# Fitting an antibody to a NIPSNAP domain

A glutamate, flanked in sequence by a leucine and a valine, sits on a largely helical patch of our target, a NIPSNAP domain-containing protein from Xanthobacteraceae. The binder facing it is an antibody Fv. All structures and binding effects here are computed, and none is measured in a laboratory.

Target sequence: MIVEERTYILHTYASVNEYLAIYASEGLPVQLEVLGGFLGYFSTEIGVQNQLVHLWGYENLEVRRERRAKLAQQPAWQACLKKIRPMIMTMENRIMIPTAFSPLPGALMHRADPS

Starting antibody: VH: EVQLQESGPSLVKPSQTLSLTCSVTGDSVTRYFWSWIRKFPGNKLEYMGYIDVLGKAKYHPSLKSRISITRDTSKNQHYLQLSSVTTEDTATYYCANLAGKYWGEGTLVTVSA VL: DIVLTQSPATLSVTPGDSVSLSCRASQSISSSLHWYQQKSHESPRLLIKYADERLSGIPSRFSGSGSGTDFTLSINSVETEDFGMYFCQQTYSSPRTFGGGTKLEIK

Modelled complex:
Amino acid sequence: MIVEERTYILHTYASVNEYLAIYASEGLPVQLEVLGGFLGYFSTEIGVQNQLVHLWGYENLEVRRERRAKLAQQPAWQACLKKIRPMIMTMENRIMIPTAFSPLPGALMHRADPS
Amino acid sequence: EVQLQESGPSLVKPSQTLSLTCSVTGDSVTRYFWSWIRKFPGNKLEYMGYIDVLGKAKYHPSLKSRISITRDTSKNQHYLQLSSVTTEDTATYYCANLAGKYWGEGTLVTVSA
Amino acid sequence: DIVLTQSPATLSVTPGDSVSLSCRASQSISSSLHWYQQKSHESPRLLIKYADERLSGIPSRFSGSGSGTDFTLSINSVETEDFGMYFCQQTYSSPRTFGGGTKLEIK
Repeated sequence: MIVEERTYILHTYASVNEYLAIYASEGLPVQLEVLGGFLGYFSTEIGVQNQLVHLWGYENLEVRRERRAKLAQQPAWQACLKKIRPMIMTMENRIMIPTAFSPLPGALMHRADPS
Repeated sequence: EVQLQESGPSLVKPSQTLSLTCSVTGDSVTRYFWSWIRKFPGNKLEYMGYIDVLGKAKYHPSLKSRISITRDTSKNQHYLQLSSVTTEDTATYYCANLAGKYWGEGTLVTVSA
Repeated sequence: DIVLTQSPATLSVTPGDSVSLSCRASQSISSSLHWYQQKSHESPRLLIKYADERLSGIPSRFSGSGSGTDFTLSINSVETEDFGMYFCQQTYSSPRTFGGGTKLEIK
């Protein structure tokens, strides 16, 4: 079991609300189907402005690699990226191991996609 | 565990509006994209449409002039409305999440005079 | 609309036989092909997503393969609980479409 934390910082000229409206309608449905293991998507209220943080669970890194490769092939995802990628200034990620007391959804504990 | 249950009338007259409810238990209706699928006599499945987490719906092009998919977050439910029905709309109607992991039991709706 | 053609329409087998079910797409759908099982009086059950990814809890005797236009669901050593309808579905292009189904029945 792994959790990927992805952190985006949008350009100062970009609207977080506009980004989220496009992503929620056009990108999220594709990612939920292809990736699964969605844990949350957050905007930063206090701290680094225009920052988004989102979390995804996978059984292991090979499953993550395979699913992300399939995601890249989806026409709907490619169309969403053309709209949101120009808004993104930086992207980084972190691969983390959940502790035994992490309150994860049961579907993740059984490698099932809850979405 | 997420569970889905369809409810609504089993008989609808031609030209009326078919209205179905999907009740969601075990999680919030706002955490998933919700779909409606129907199965015609003869085992043909048709994907009718879905509603996203913002409450915006996407529909099958052949149905979009007469279909509405909505939700009520306070009741943890989502809904199908299909207007101007004909006998060709007789089918078993299912609600499901977009990814297809969770399905309701299905409800047979017969359109007959 | 992308048409999915499933063959054969009916497949009669004895428990223990190994079988393959075909789904052919009218155009390339990459790997965006999913397999459902539906037994009498039950809801559809997702077996395989994105051509080859078996869902948690699905027996290992089920496997999927293919990409582009030709896809296969394989069942190694059919068990009595496997009899029923099998549908393929594509999610590559809108509208999402299903195949006509293959009935797996006891010989």

The prefixes H: and L: mark the antibody's heavy and light chains, each numbered sequentially, and unprefixed residues belong to the target. Each candidate makes one swap in the running best, which at first is the starting antibody.

## 1. H:Phe33

Engineered into the running best, the swap of H:phenylalanine 33 to alanine is predicted to loosen binding. This CDR-H1 ring rests on Leu28, Pro29 and Leu32, and a methyl group probably cannot cover so much nonpolar surface. The candidate has no reliable pose and is dropped.

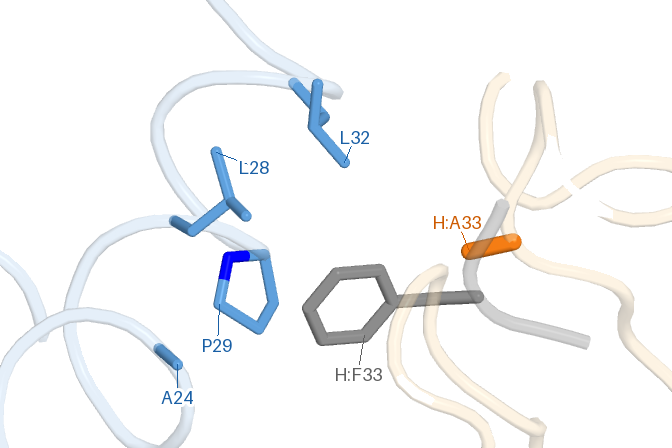
H:phenylalanine 33 to alanine near Leu28, Pro29 and Leu32, with the old side chain gray, the new one orange and target residues blue. The close-ups each come from a single predicted structure, whose polar contacts are dashed; only those that persist from model to model count as bonds in the text.

## 2. H:Val53

There is reason to expect that H:valine 53 to proline makes binding weaker. The valine, in CDR-H2, only grazes Ala24 and Leu28, so lost contact explains little. Proline restricts the backbone and may distort the loop, though no trustworthy pose is available to show this.

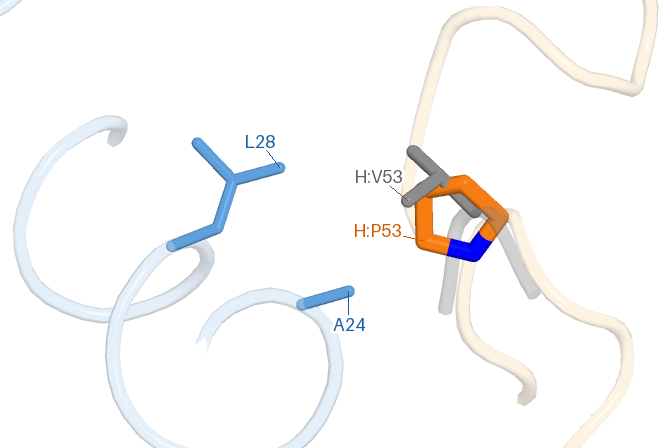
H:valine 53 to proline beside Ala24 and Leu28.

## 3. L:Tyr50

The computed verdict on L:tyrosine 50 to lysine is greatly reduced binding. This CDR-L2 tyrosine lies against Glu33, Val34 and Lys70 and makes a backbone hydrogen bond to Lys70. The candidate's pose is uncertain, but a flexible, charged chain seems a poor substitute for a broad ring.

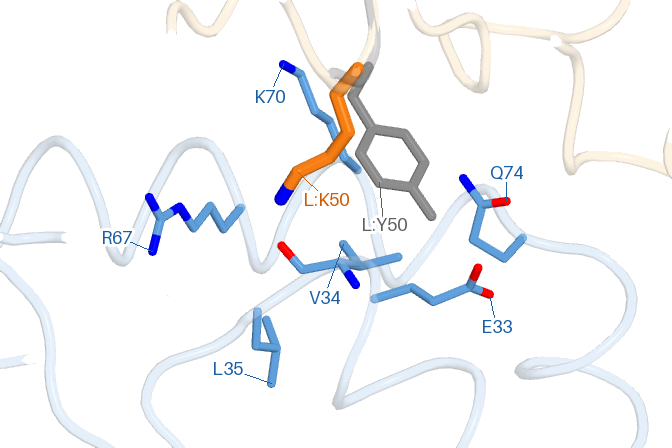
L:tyrosine 50 to lysine, laid onto the earlier pose, near Glu33, Val34 and Lys70.

## 4. L:Ser30

With L:serine 30 to arginine in place, the target is predicted to be engaged far worse than by the running best. The CDR-L1 serine hydrogen-bonds to Gln73. Arginine can also donate hydrogen bonds, but may be too long for this spacing, and the complex cannot be modelled with confidence.

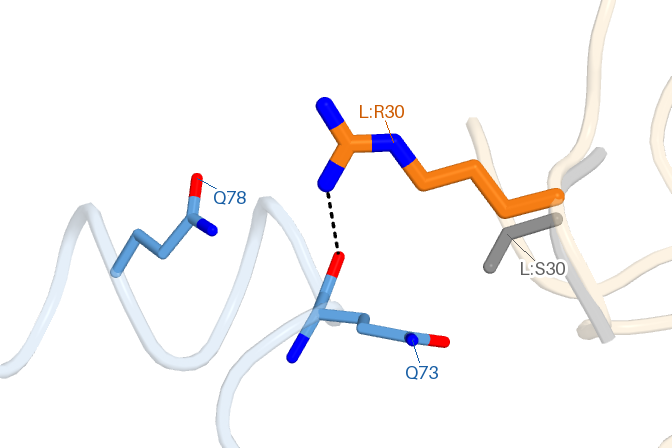
L:serine 30 to arginine near Gln73 and Gln78.

## 5. L:Ser32

Swapping L:serine 32 to leucine is predicted to loosen binding sharply. This CDR-L1 serine hydrogen-bonds to Gln74. Leucine has no hydroxyl and probably crowds a polar spot, although no dependable pose emerges. The starting antibody remains the running best.

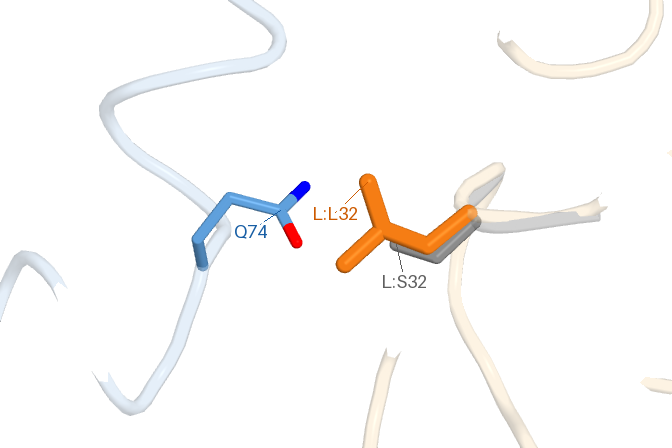
L:serine 32 to leucine, laid onto the earlier pose, beside Gln74.

## 6. L:Glu53

We can expect L:glutamate 53 to aspartate to make binding much stronger. Both acids form a salt bridge from CDR-L2 to Arg67, so the contacts alone do not explain the gain. Aspartate is one methylene shorter and may give up less freedom when it pairs. This candidate becomes the running best.

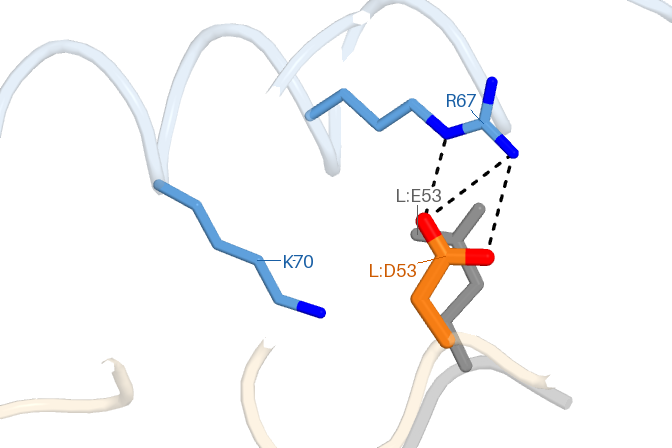
L:glutamate 53 to aspartate near Arg67 and Lys70.

## 7. H:Asp52

The predicted verdict on H:aspartate 52 to glycine is essentially unchanged binding. CDR-H2 loses a hydrogen bond to Ser25, and glycine holds no lasting contact. Meanwhile H:Val53 settles on Leu28, L:Ser31 hydrogen-bonds to Gln73 and L:Tyr50 meets Gln74, perhaps compensating. The swap is not kept.

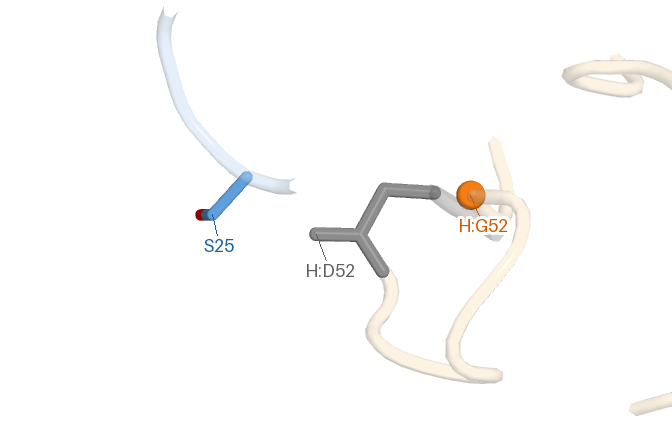
H:aspartate 52 to glycine beside Ser25.

## 8. L:Tyr50

With L:tyrosine 50 to tryptophan in place, the target is expected to be engaged far worse than by the running best. No credible pose replaces the tyrosine's fit against Glu33, Val34 and Lys70. Tryptophan is aromatic too, so the position seems to depend on tyrosine's particular shape or its hydroxyl.

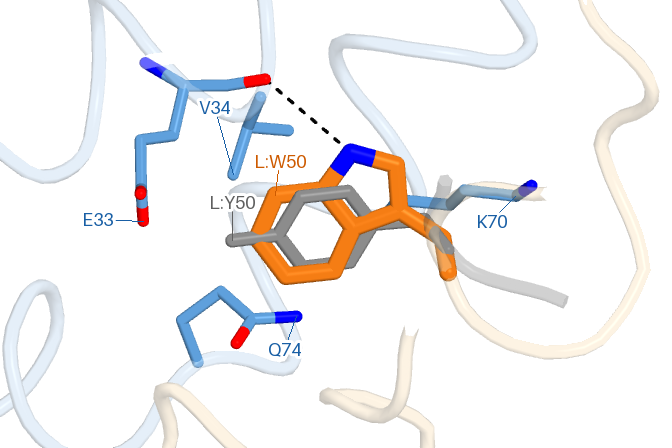
L:tyrosine 50 to tryptophan among Glu33, Val34, Lys70 and Gln74.

## 9. H:Leu98

Built into the running best, H:leucine 98 to glutamate greatly loosens predicted binding. This CDR-H3 leucine leans on Pro29 and Glu33. The pose becomes unreliable, plausibly because the swap removes nonpolar packing and sets one negative charge beside another.

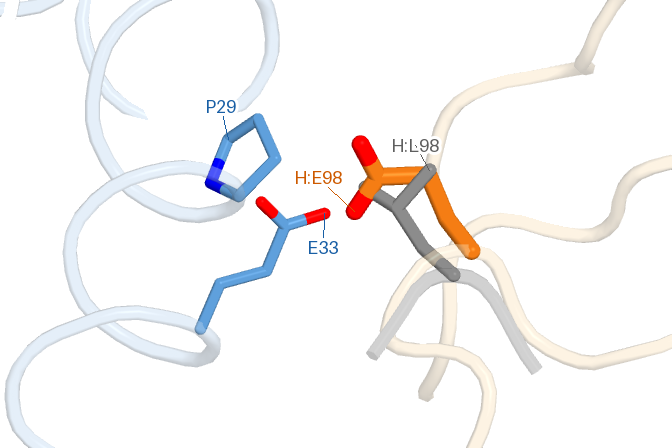
H:leucine 98 to glutamate near Pro29 and Glu33.

## 10. L:Asp52

There is reason to expect that L:aspartate 52 to tryptophan makes binding far weaker. The CDR-L2 aspartate forms a salt bridge with Lys70, which a bulky, neutral ring cannot reproduce. Without a well-defined pose, we cannot separate lost charge from added bulk.

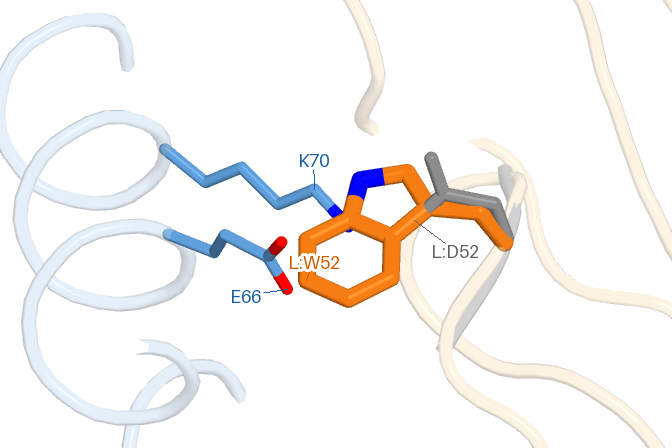
L:aspartate 52 to tryptophan, laid onto the earlier pose, near Glu66 and Lys70.

## 11. L:Tyr92

The modelled verdict on L:tyrosine 92 to lysine is severely reduced binding. The CDR-L3 tyrosine rests on Pro75, whose ring offers no partner for a charge. A long, positive side chain may be unwelcome here, though the candidate's placement is too uncertain to confirm it.

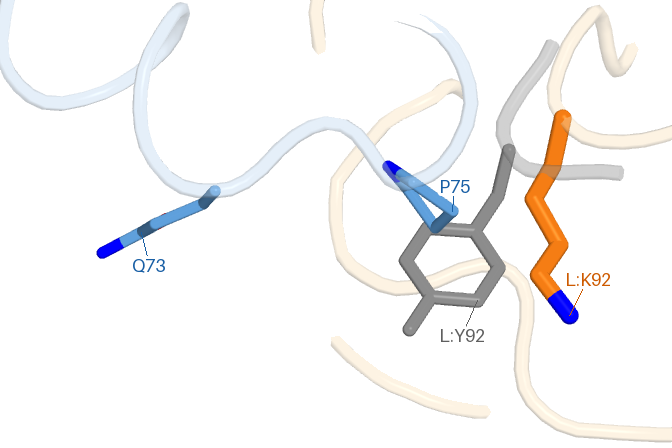
L:tyrosine 92 to lysine near Gln73 and Pro75.

## 12. H:Ala99

With H:alanine 99 to histidine in place, the target is predicted to be engaged worse than by the running best. The CDR-H3 alanine just brushes Glu33, whereas histidine presses against it. More contact need not help: the ring may hinder the glutamate's access to water or other partners.

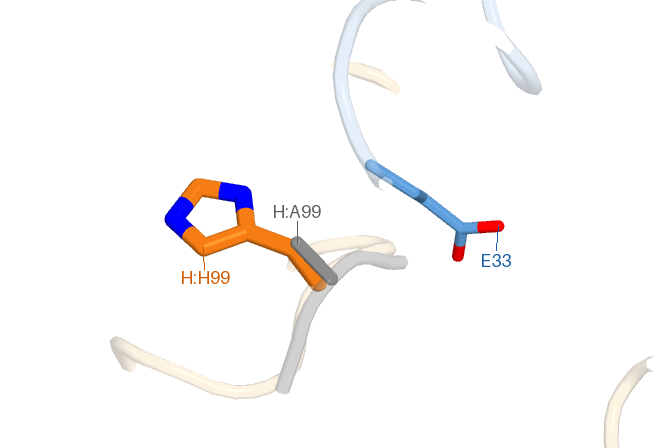
H:alanine 99 to histidine beside Glu33.

## 13. L:Tyr92

Engineered into the running best, L:tyrosine 92 to serine is predicted to tighten binding. Serine still touches Pro75, and the pose shifts. H:Phe33 trades Leu32 for Ala24, while H:Tyr50 and L:Ser30 gain hydrogen bonds to the backbones of Ser25 and Gln73, respectively. H:Asp52 loses its bond to Ser25, and H:Leu98 leaves Glu33.

Since lysine fares badly here and serine well, a small, neutral side chain may be what lets the antibody settle better. The swap is carried forward alongside L:Asp53.

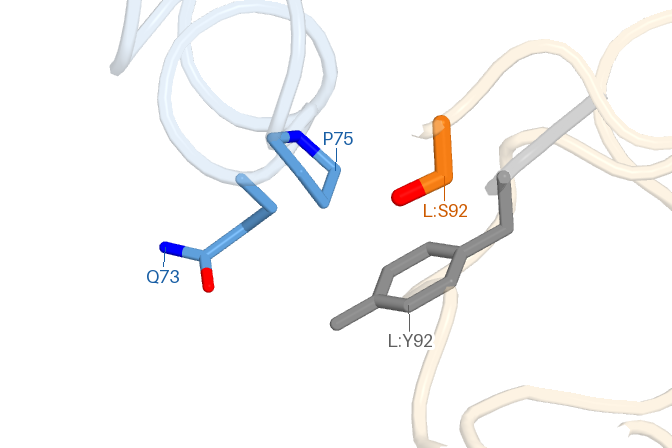
L:tyrosine 92 to serine near Gln73 and Pro75.

## 14. H:Arg31

We can expect H:arginine 31 to phenylalanine to make binding much weaker. The CDR-H1 arginine has no persistent target contact. Phenylalanine lies on Arg111 and makes a backbone-to-backbone hydrogen bond with Ala112, but L:Ser32 loses its backbone hydrogen bond to Gln74. Gripping the target's tail may come at the main site's expense.

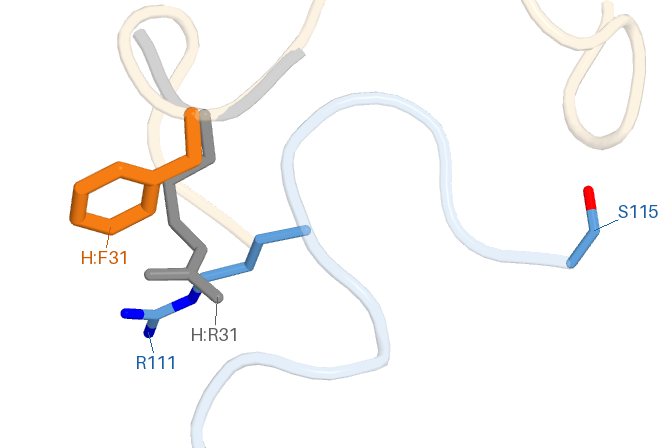
H:arginine 31 to phenylalanine near Arg111 and Ser115.

## 15. H:Lys58

The computed verdict on H:lysine 58 to histidine is reduced binding. The CDR-H2 lysine only skims Ser25 and Glu26, while histidine touches Ser25 and hydrogen-bonds to it. That added contact does not explain the decline. A mostly neutral histidine may forfeit the lysine's attraction to Glu26.

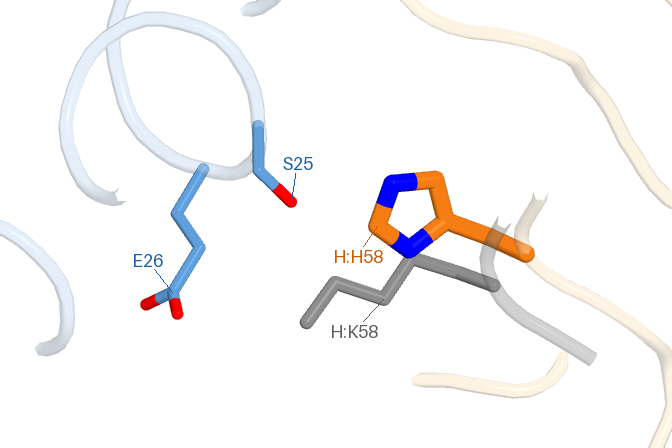
H:lysine 58 to histidine near Ser25 and Glu26.

## 16. L:Asp53

With L:aspartate 53 to tyrosine in place, predicted engagement is far worse than with the running best. The aspartate's salt bridge, by now with Arg111, gives way to packing on Arg111 and Ala112. L:Tyr50 gains a hydrogen bond to Glu33 and contact with Lys70, but hydrogen bonds from L:Ser32 to Gln74 and from L:Lys49 to the Glu33 backbone are lost. Taken with the earlier glutamate, this suggests that both charge and short length matter.

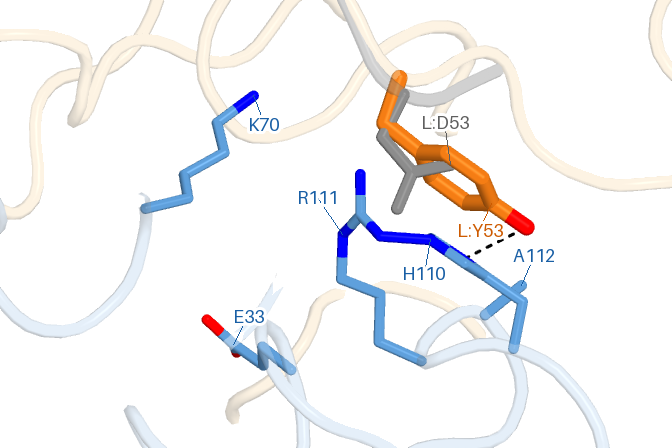
L:aspartate 53 to tyrosine near Glu33, Lys70, Arg111 and Ala112.

## 17. L:Tyr50

Swapping L:tyrosine 50 to isoleucine is predicted to loosen binding greatly. Tyrosine spans Glu33, Val34 and Gln74, with a backbone hydrogen bond to Lys70, while isoleucine keeps only Val34. H:Phe33 regains Leu32, but Glu33 loses its contact with H:Ala99 and its salt bridge with L:Lys49. As with lysine and tryptophan, the likely trouble is failure to match tyrosine's fit.

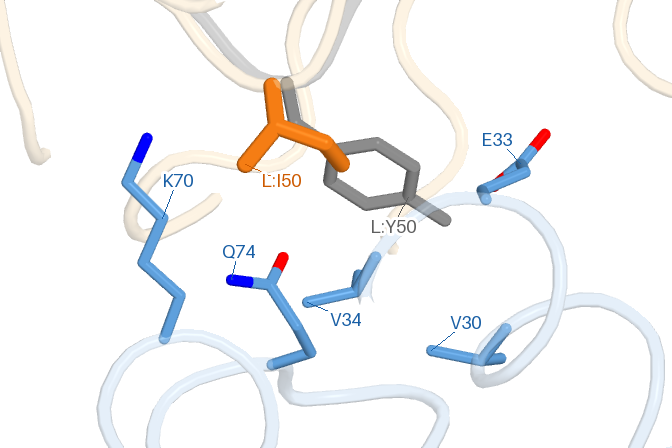
L:tyrosine 50 to isoleucine among Glu33, Val34, Lys70 and Gln74.

## 18. H:Tyr32

There is reason to expect that H:tyrosine 32 to asparagine makes binding stronger. This CDR-H1 tyrosine touches Pro114 and Ser115 in the starting antibody, but by now has no stable target contact, and asparagine has none either. Elsewhere, H:Phe33 loses Ala24. The contacts leave the gain unexplained, and the swap is kept.

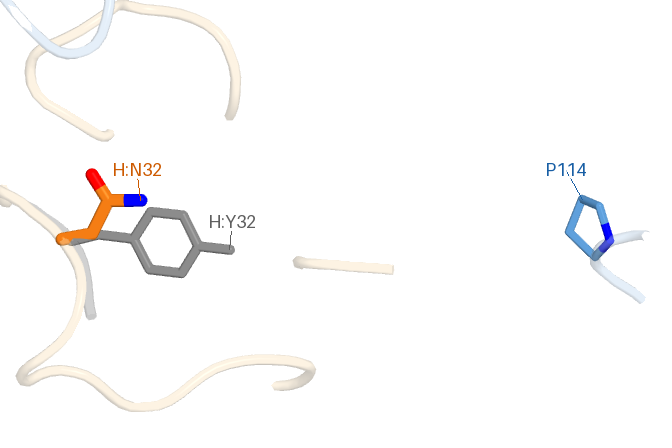
H:tyrosine 32 to asparagine near Pro114.

## The resulting design

The overall best combines L:Asp53, L:Ser92 and H:Asn32. It is predicted to bind far better than the starting antibody, and its interface is modelled with confidence.

Final antibody: VH: EVQLQESGPSLVKPSQTLSLTCSVTGDSVTRNFWSWIRKFPGNKLEYMGYIDVLGKAKYHPSLKSRISITRDTSKNQHYLQLSSVTTEDTATYYCANLAGKYWGEGTLVTVSA VL: DIVLTQSPATLSVTPGDSVSLSCRASQSISSSLHWYQQKSHESPRLLIKYADDRLSGIPSRFSGSGSGTDFTLSINSVETEDFGMYFCQQTSSSPRTFGGGTKLEIK

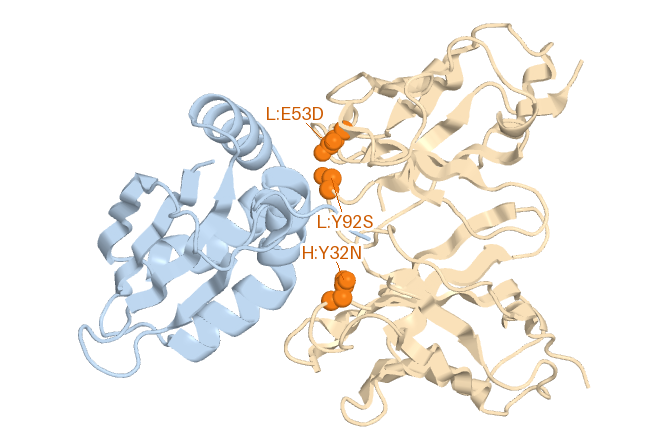
The final complex, with the target pale blue, the antibody pale orange and side chains that differ from the start as orange spheres.

## What this target wants

The predictions favor nonpolar cover for Leu28 and Pro29, supplied by H:Phe33 with H:Leu98 on the proline. Next door, Glu33 pairs with the framework residue L:Lys49 and seems best served by a small neighbor at H:Ala99. L:Tyr50 spans Glu33, Val34 and Gln74, and none of its three tested replacements comes close.

Along Gln73 to Ala76, the models favor small polar residues. L:Ser30, L:Ser31 and L:Ser32 hydrogen-bond to the two glutamines, while L:Ser92 touches Pro75 and bonds to Ala76, backbone to backbone.

They also favor complementary charges: L:Asp52 for Lys70 and H:Lys58 for Glu26, both salt bridges in the final model. L:Asp53 is preferred over glutamate or tyrosine, although its arginine partner varies and it is not among the final contacts. H:Asn32 is likewise favored without a direct contact.

The predictions argue against bulk at the serines, an acid in place of H:Leu98, proline in place of H:Val53, and aromatic swaps that reach for the tail at Arg111. On this target, an added contact often accompanies weaker predicted binding, so judge each swap by the whole interface.